# Fitting a minibinder to PotA

How can a small helical protein cover a surface where aromatic rings, positive charges and exposed backbone lie side by side? It must bury the nonpolar parts without stranding the polar ones. The target posing this problem is PotA, the ATP-binding protein of a bacterial spermidine/putrescine importer.

Target sequence: MVSVKFESVTKILGQSRAVDNLSLEIGAGELFFLLGPSGCGKTTALRTVAGFYTPDEGRIFFNRQDQSRVPPHKRNTGMVFQNYALWPHMDVRSNIAYGLKMRHVSQVDKENRVKVALEIVHMQAYAERMPNQLSGGQQQRVALARALVIEPDVVLLDEPLSNLDAKLRVEMRTQIKEIHRKIGRTMIYVTHDQAEALSMADRIAVMRRGRLVQVGTPHELYTRPESAFVAEFIGGTNLLRGTLEEVGDLLTVRTQVGIVRAKNGVKGLGRGEPVFCSVRPESLRLKPAGESSGITSSDLTNELIGEVQSMMYLGDNEQYSLRLADSAIVRAVEYNPPTRKTKVGDRLALQFDPQAVVVLPQEELGD

Starting binder, 72 residues: MTLEDHKQMMKDLYQKLINEARTKEDVEAIDNQFMQVYYGAVLLMGDNEEVDKMYEEFLAVQNQFLKAKAEK

Here is the predicted structure of the unmutated complex.
């Protein structure tokens, strides 16, 4: 097991700093995700670890040994590629054994390693199948086995599930996570899909425009985003514009639709600054407008009024789109929805606790 | 697959890049295939001067394409 460190790494592709002054440490044995929109630099970063790219600036270390100019075959990495992962003219066994040709191992040892790799990915019965006889999910399992058979120090996965349908993606997430737990190797997983990252990762680095934006556990990124970009990219959120009026045990934000109180905010925000209040759709409690008349602002619960614009019943939950007085649209999700008849055009009270609000600096959102 | 097979696939993908690629998406698709073939060649043979030169030439053309599209 090895740790992987980026030390102020820059890689230029064309006129673009595809990776721009990236500093990041990945712990030994971590299942670590690089997450971000297309073009954010995540694939370029992964290829720099693999040795396909040499950094234009900075260094890459495995266990504090500079790898920056070490060729790919000497880095002891295993790669899983996005498309056409398998050699089409080789059967499963031969695909998996491919990297062992340069290894000085006996024929018996090769056969045993291939057998173990097939067992790890649950493909024992398919050793003599050709790639075109496999489902997309089966092909990806074989690609993973091929990467594992050489016993790599680091496994590099470049959007490995992107070509699979939604059902297979869910199944493969569980499989990859279980395989990682079993083998305990350092894995660097590149994806643009936040559901993959949130469900599988030990830690996630969110990247944007070649730069690192935030690193943390799935829970930290979801509950404590440090920017509106992260808040919106990780799981989606409602962003209410306002001005920070008071800083104390609670933050008080004046918005065009009312006062919002928040328990959480990025450090260093000052009175008078423009901010966003981030509140997740599931944190909004819905009530008919006017039924809260016995309970006013005596509690610390926030309340805004919205008009239902659309509704989507999904069985275990119901999703709402509501328009606020300033024409902003907010989304709410009600789990285990009650048996009541809410209609488009109804006015609802949106109640939410200060603990569910994160106050963030305003920024322009976009890739 | 032999080293010569990998070299031929690299040549074919290089020609595809210069002759057929028109969009950024075309370049990305060709690049993904090229990296797989290059990785396989590297695993099979280790250091190989011809393979490395072919790789460097591919990257040079790719960079020229990306520069031209960025200026548009």
């Amino acid at each position: 097991m090895v740790s992987v460190k980026f030390e102020s790494v820059t890689k230029i592709l064309g006129q673009s700093r595809a990776v721009d002054n990236l500093s990041l440490e990945i712990g030994a044995g971590e299942l670590f995700f690089l997450l971000g929109p297309s073009g954010c630099g995540k694939t370029t970063a992964l290829r720099t670890v693999a040795g396909f790219y040499t950094p234009d600036e900075g260094r890459i270390f495995f266990n504090r040994q500079d790898q920056s100019r070490v060729p790919p075959h000497k880095r002891n990495t295993g790669m899983v590629f996005q498309n056409y992962a398998l050699w089409p003219h080789m059967d499963v066994r031969s695909n998996i054994a491919y990297g062992l040709k340069m290894r000085h191992v006996s024929q018996v040892d090769k056969e045993n390693r291939v057998k173990v790799a097939l067992e790890i990915v649950h493909m024992q019965a398919y050793a003599e199948r050709m790639p075109n006889q496999l489902s997309g999910g089966q092909q990806q399992r074989v690609a993973l086995a091929r990467a594992l058979v050489i016993e790599p120090d680091v496994v590099l996965l470049d959007e490995p599930l992107s070509n699979l349908d939604a059902k297979l993606r869910v199944e493969m997430r569980t499989q990859i996570k279980e395989i990682h737990r079993k083998i305990g190797r350092t894995m660097i997983y590149v994806t643009h899909d936040q559901a993959e990252a949130l469900s599988m990762a030990d830690r996630i680095a969110v990247m944007r425009r070649g730069r690192l934006v935030q690193v943390g556990t799935p829970h930290e990124l979801y509950t404590r985003p440090e920017s509106a970009f992260v808040a919106e990219f990780i799981g989606g959120t409602n962003l209410l514009r306002g001005t920070l009026e008071e800083v104390g045990d609670l933050l008080t934000v004046r918005t065009q639709v009312g006062i919002v109180r928040a328990k959480n905010g990025v450090k260093g925000l000052g009175r008078g600054e423009p901010v966003f209040c981030s509140v997740r759709p599931e944190s909004l409690r819905l009530k008919p407008a006017g039924e809260s008349s016995g309970i006013t602002s005596s509690d610390l619960t926030n309340e805004l009024i919205g008009e239902v614009q659309s509704m989507m019943y999904l069985g275990d939950n119901e999703q709402y789109s509501l328009r606020l007085a300033d024409s902003a649209i907010v989304r709410a999700v009600e789990y285990n929805p009650p048996t009541r008849k809410t209609k488009v055009g109804d006015r609802l009270a949106l109640q939410f606790d200060p603990q569910a609000v994160v106050v963030l600096p305003q920024e322009e959102l976009g890739d | 697959m032999t080293l010569e097979d990998h070299k031929q696939m690299m040549k074919d993908l290089y020609q595809k890049l210069i002759n057929e690629a028109r969009t950024k998406e075309d370049v990305e698709a060709i690049d993904n295939q090229f990296m797989q073939v290059y990785y396989g060649a590297v695993l099979l043979m280790g250091d190989n001067e011809e393979v490395d030169k072919m790789y460097e030439e591919f990257l040079a053309v790719q960079n020229q394409f990306l520069k031209a599209k960025a200026e548009k």

Every structure and every change in binding here is computed, not measured. Each step edits the baseline, the best design so far, and only improvements carry forward. Edited residues belong to the binder, and the partners they touch belong to the target.

## Step 1

Are M to Y at position 35, G to A at 40 and E to S at 71 an upgrade or a downgrade? M35 rests on target F52, G40 grazes W87 and Y98, and E71 hydrogen-bonds to Q15.

A predicted downgrade. Y35 adds R47 and Y53 and A40 packs closer, but S71 loses Q15. Extra contact alone seems insufficient.

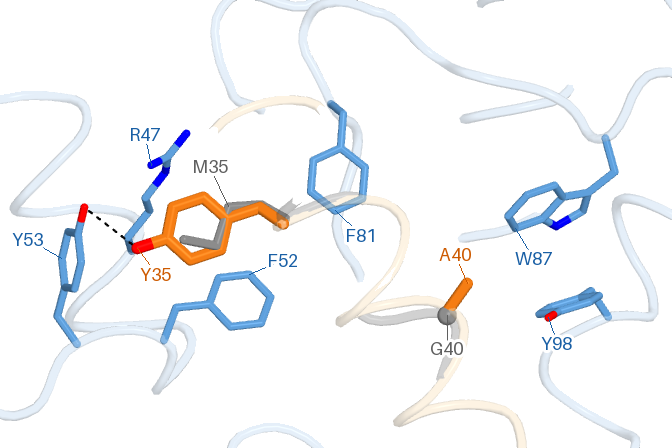
M to Y at 35 and G to A at 40 near target F52, Y53, W87 and Y98, with old side chains gray, new ones orange and target residues blue. Here and below, any dashes link polar atoms that lie close in one sampled model; the discussion ignores those that don't recur across predictions.

## Step 2

What is the likely effect of D to N at position 31, L to A at 43 and A to G at 70? D31 forms a salt bridge with target R47, L43 brushes G99 and M102, and A70 grazes Q15.

Likely a large loss in predicted binding. The binder cannot be placed reliably, so contacts offer no explanation.

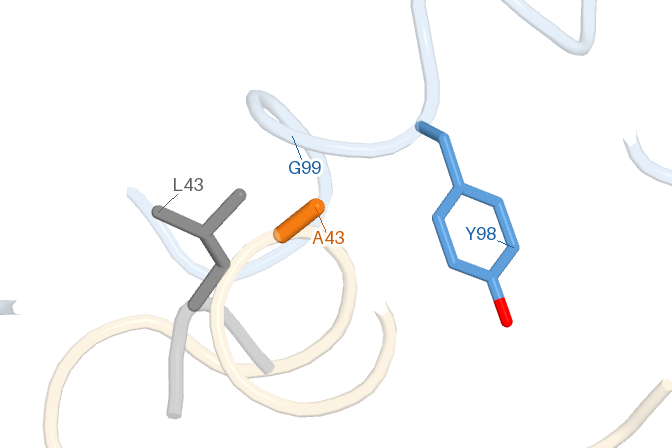
L to A at 43, near target Y98 and G99.

## Step 3

Does D to M at position 31, replacing the salt-bridge partner of target R47, outperform the baseline?

Yes, it is predicted to, and it becomes the baseline. M31 only grazes Y53, but binder M35 gains target Y53, Q36 bonds to N83, and L43 meets Y98. The salt bridge appears dispensable, and the gain may come from helix 2 settling differently.

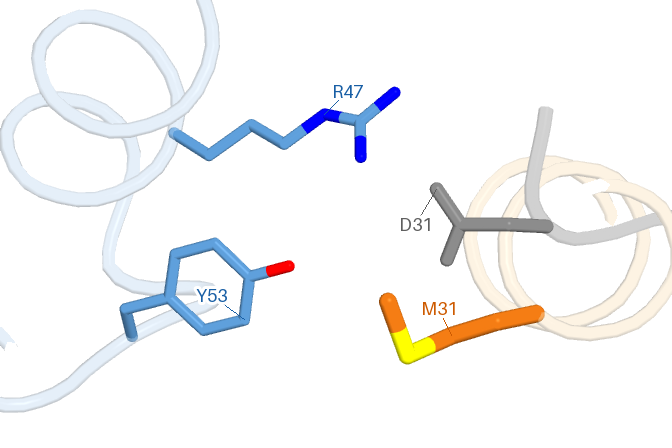
D to M at 31, near target R47 and Y53.

## Step 4

Is M to L at position 1, which lies against target W87, M90 and Y98, an upgrade or a downgrade?

Neither; the prediction is a sideways move. L1 keeps W87 and Y98 and trades M90 for H89, suggesting that either hydrophobic side chain serves.

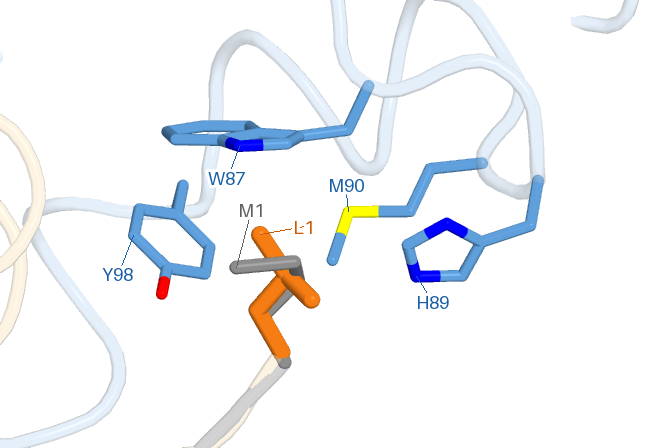
M to L at 1, near target W87, H89, M90 and Y98.

## Step 5

What should follow from Q to R at position 36, L to Y at 43 and Q to F at 62? Q36 touches target F81 and N83, L43 nestles among Y98, G99, R146 and I150, and Q62 bonds to the F52 backbone.

A large loss in binding is expected. R36 and F62 lose their hydrogen bonds, while Y43 reaches the T77 backbone but gives up R146 and a backbone bond to R103. Tyrosine may fit leucine's niche poorly, though no edit is isolated.

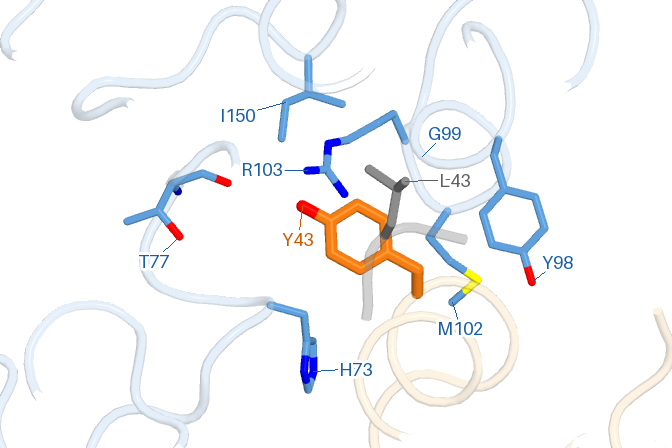
L to Y at 43, near target T77, Y98, R103 and I150.

## Step 6

Does A to K at position 70, where helix 3 meets target G14, beat the baseline?

No; predicted binding is on par. K70 touches Q15 instead, probably swapping one peripheral contact for another.

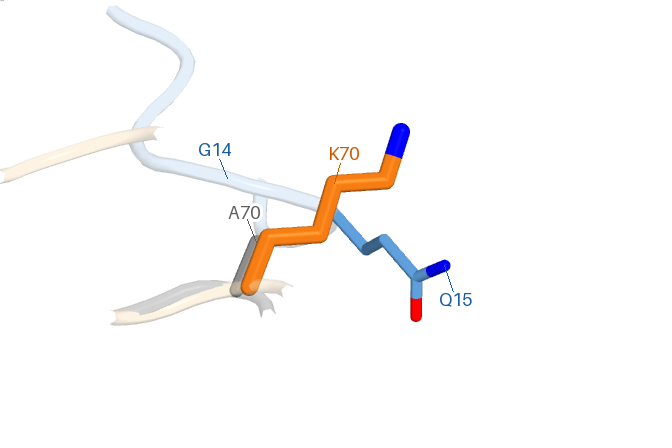
A to K at 70, near target G14 and Q15.

## Step 7

Do Y to L at position 38, N to S at 48 and A to G at 70 make an upgrade or a downgrade? Y38 rests on target F52, N48 brushes H73, and A70 meets G14.

Neither, by prediction. L38 still covers F52, S48 still brushes H73, and G70 loses contact. Position 38 may need nonpolar bulk more than a hydroxyl.

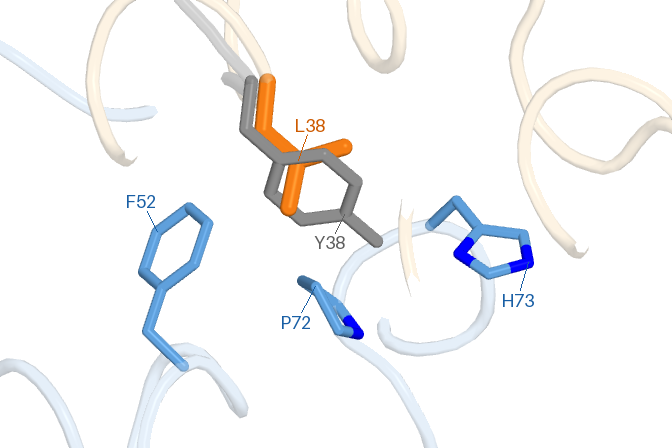
Y to L at 38, near target F52, P72 and H73.

## Step 8

What is the likely effect of Y to F at position 38, Y to N at 39 and G to A at 40? Both tyrosines touch target F52, Y39 also meets F81 and bonds to the M79 backbone, and G40 grazes W87 and Y98.

No real change is predicted. F38 keeps F52, and A40 meets Y84 and W87. N39 preserves the backbone bond, which may explain why the ring can go.

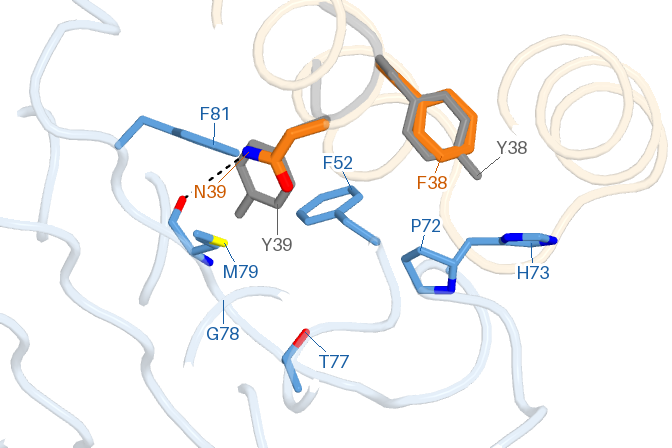
Y to N at 39 and Y to F at 38, near target F52, M79 and F81.

## Step 9

Do G to D at position 46, V to D at 51 and F to Y at 58 outperform the baseline? G46 skims target H73 and R103, V51 touches H73, and F58 lies against F52.

No; computed binding is level. D46 stays marginal, D51 keeps H73, and Y58 bonds to the F52 backbone. Binder L43 loses contacts, possibly offsetting that bond.

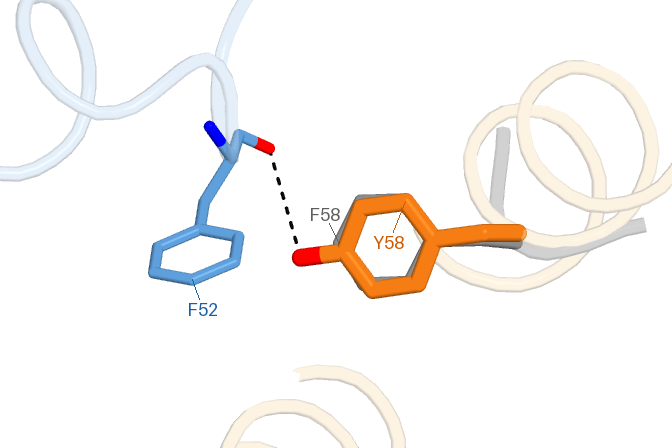
F to Y at 58, beside target F52.

## Step 10

Are Q to E at position 36, Y to H at 55 and Q to E at 62 an upgrade or a downgrade? Q36 bonds to target N83, Y55 covers P71 and P72, and Q62 bonds to the F52 backbone.

A modelled downgrade. E36 loses N83, H55 moves to F52, E62 bonds to Y53 instead, and binder L43 loses contacts. Glutamate lacks glutamine's hydrogen-bond donor, and its charge may be costly against target F81.

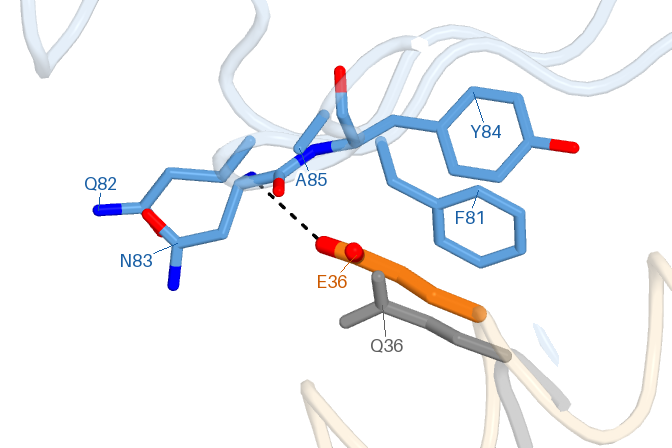
Q to E at 36, near target F81, N83 and A85.

## Step 11

What should follow from D to N at position 52? Binder D52 hydrogen-bonds to target H73 and forms a salt bridge with K74.

A loss in binding is expected. N52 holds neither partner, and the binder shifts. Since the two side chains are similar in shape, the missing charge is the probable cause.

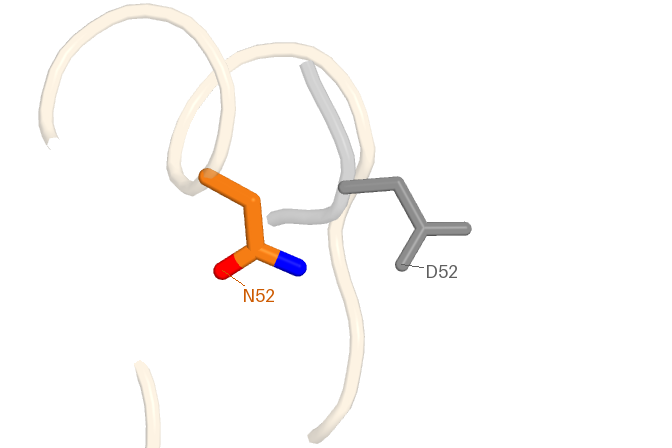
D to N at 52, with the old binder laid onto the new pose.

## Step 12

Do L to E at position 43, D to L at 52 and F to N at 58 beat the baseline? L43 sits against target Y98 and I150, D52 holds H73 and K74, and F58 touches target F52.

No; the prediction falls far short, with no dependable placement. Putting charge in a largely nonpolar niche and removing a salt bridge are both plausible causes.

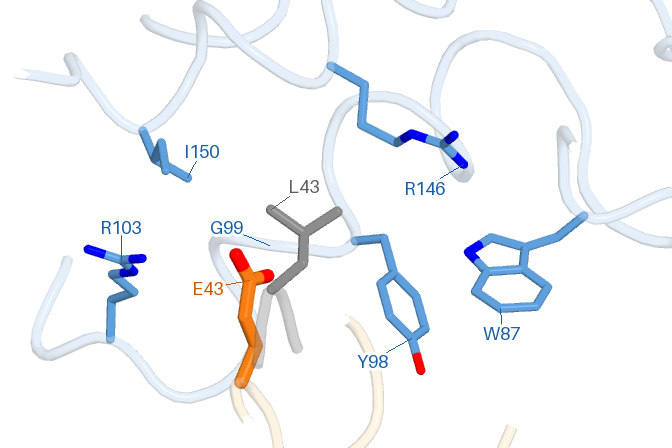
L to E at 43, near target Y98, R146 and I150.

## Step 13

Do M to Y at position 35, Y to F at 38 and E to P at 49 make an upgrade or a downgrade? M35 touches target R47, F52 and Y53, Y38 meets F52, and E49 has no lasting partner.

A predicted upgrade, and the new baseline. Y35 adds a hydrogen bond to Y53, F38 gains P72, and P49 stays clear. Aromatic packing may help, or proline may steady the start of helix 3. Y35 also appears in the losing step 1, so it guarantees nothing.

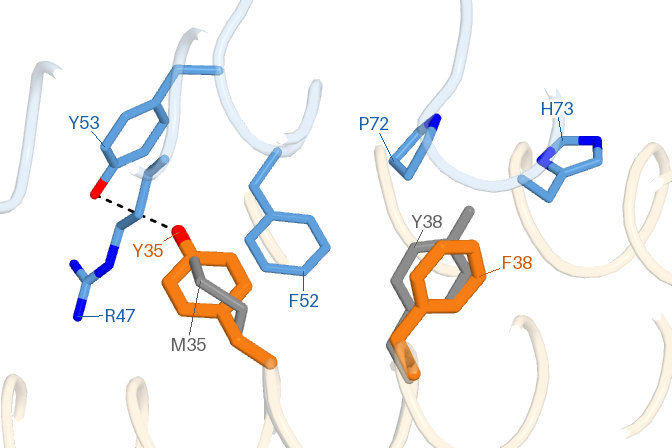
M to Y at 35 and Y to F at 38, near target R47, F52, Y53 and P72.

## Step 14

What is the likely effect of M to E at position 1, E to W at 28 and V to L at 42? M1 lies against target W87 and Y98, E28 pairs with R47, and V42 touches H73.

Likely a steep drop in predicted binding. E1 trades packing on Y98 for a backbone bond, W28 meets R47 without a salt bridge, and L42 adds F52 and P72. Either charge change, or crowding at 42, could be responsible.

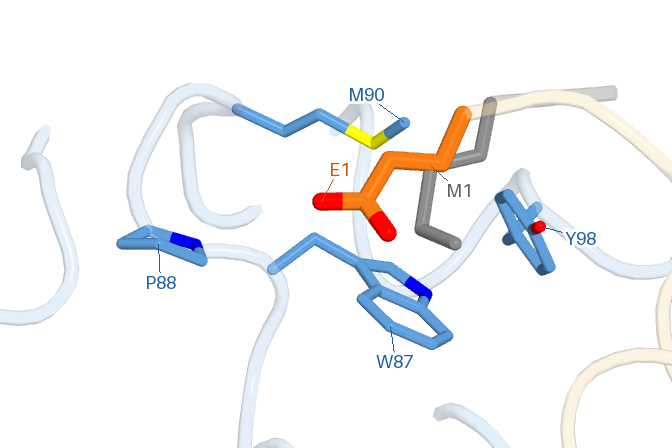
M to E at 1, near target W87, M90 and Y98.

## Step 15

Do M to D at position 31, V to D at 51 and F to S at 58 outperform the baseline? M31 skims target R47 and Y53, V51 touches H73, and F58 rests on F52.

Yes, by prediction, and all three carry forward. D31 restores the R47 salt bridge, D51 grazes M102, and S58 loses contact, while binder Y39 and V42 gain target F52. Given step 3, aspartate's value at 31 may depend on its surroundings, or the other edits may supply the gain.

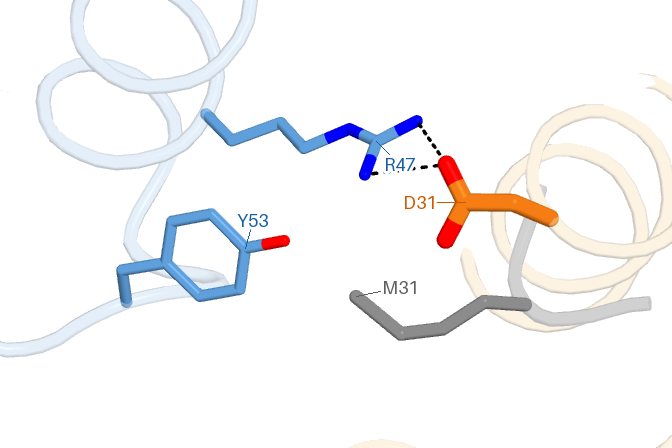
M to D at 31, near target R47 and Y53.

## Step 16

Are M to E at position 1, Y to R at 39 and L to F at 66 an upgrade or a downgrade? M1 touches target H89, Y39 bonds to the M79 backbone beside F81, and L66 meets L13 and Y53.

A large predicted downgrade. E1 only skims W87 and Y98, R39 loses the backbone bond, F66 loses L13, and binder H6 releases Y98. Charges beside aromatic surfaces may be costly.

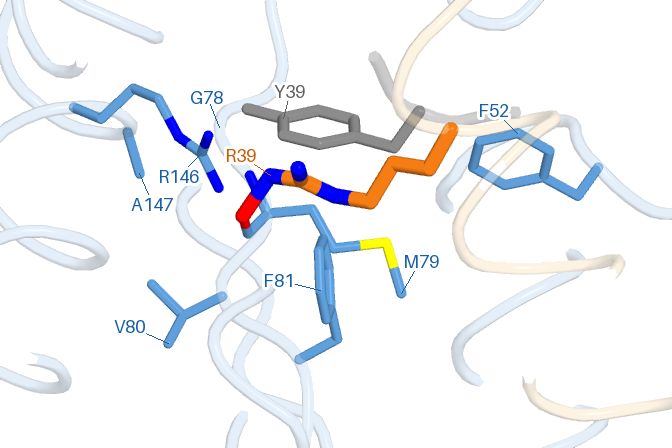
Y to R at 39, near target F52, M79, F81 and R146.

## Step 17

What should follow from D to E at position 52, the partner of target H73 and K74?

No real change is expected, so D52 stays. E52 keeps both interactions, suggesting that charge matters more than length.

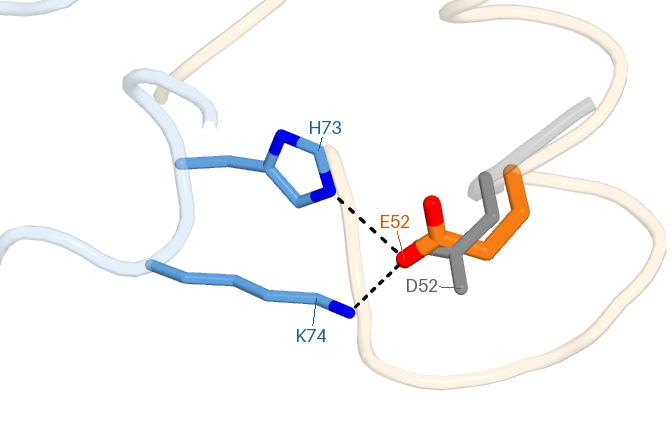
D to E at 52, near target H73 and K74.

## What the predictions favor

The best design comes from step 15 and is predicted to bind far better than the start. It carries Y35, F38, P49, D51 and S58, with position 31 back at aspartate.

Final sequence: MTLEDHKQMMKDLYQKLINEARTKEDVEAIDNQFYQVFYGAVLLMGDNPEDDKMYEESLAVQNQFLKAKAEK

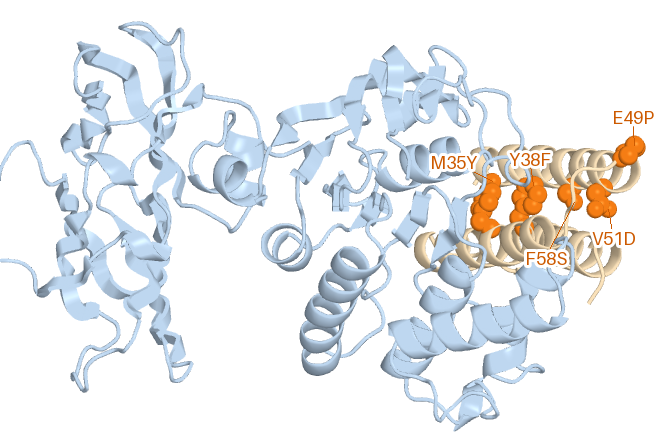
The final complex, with the target pale blue, the binder pale orange and side chains that differ from the start as orange spheres.

The predictions favor a largely nonpolar face on helix 2. Binder Y35, F38, Y39 and V42 surround target F52, while L43 and L44 cover Y98. Position 38 appears to accept leucine or an aromatic ring, and 39 a neutral side chain that bonds to the M79 backbone. On helix 3, the clearest preference is an acid at binder position 52, facing target H73 and K74.

They disfavor removing that acid. On the weaker evidence of combined edits, they also disfavor replacing L43 or Q62 and placing a charged side chain at binder positions 1, 36 or 39.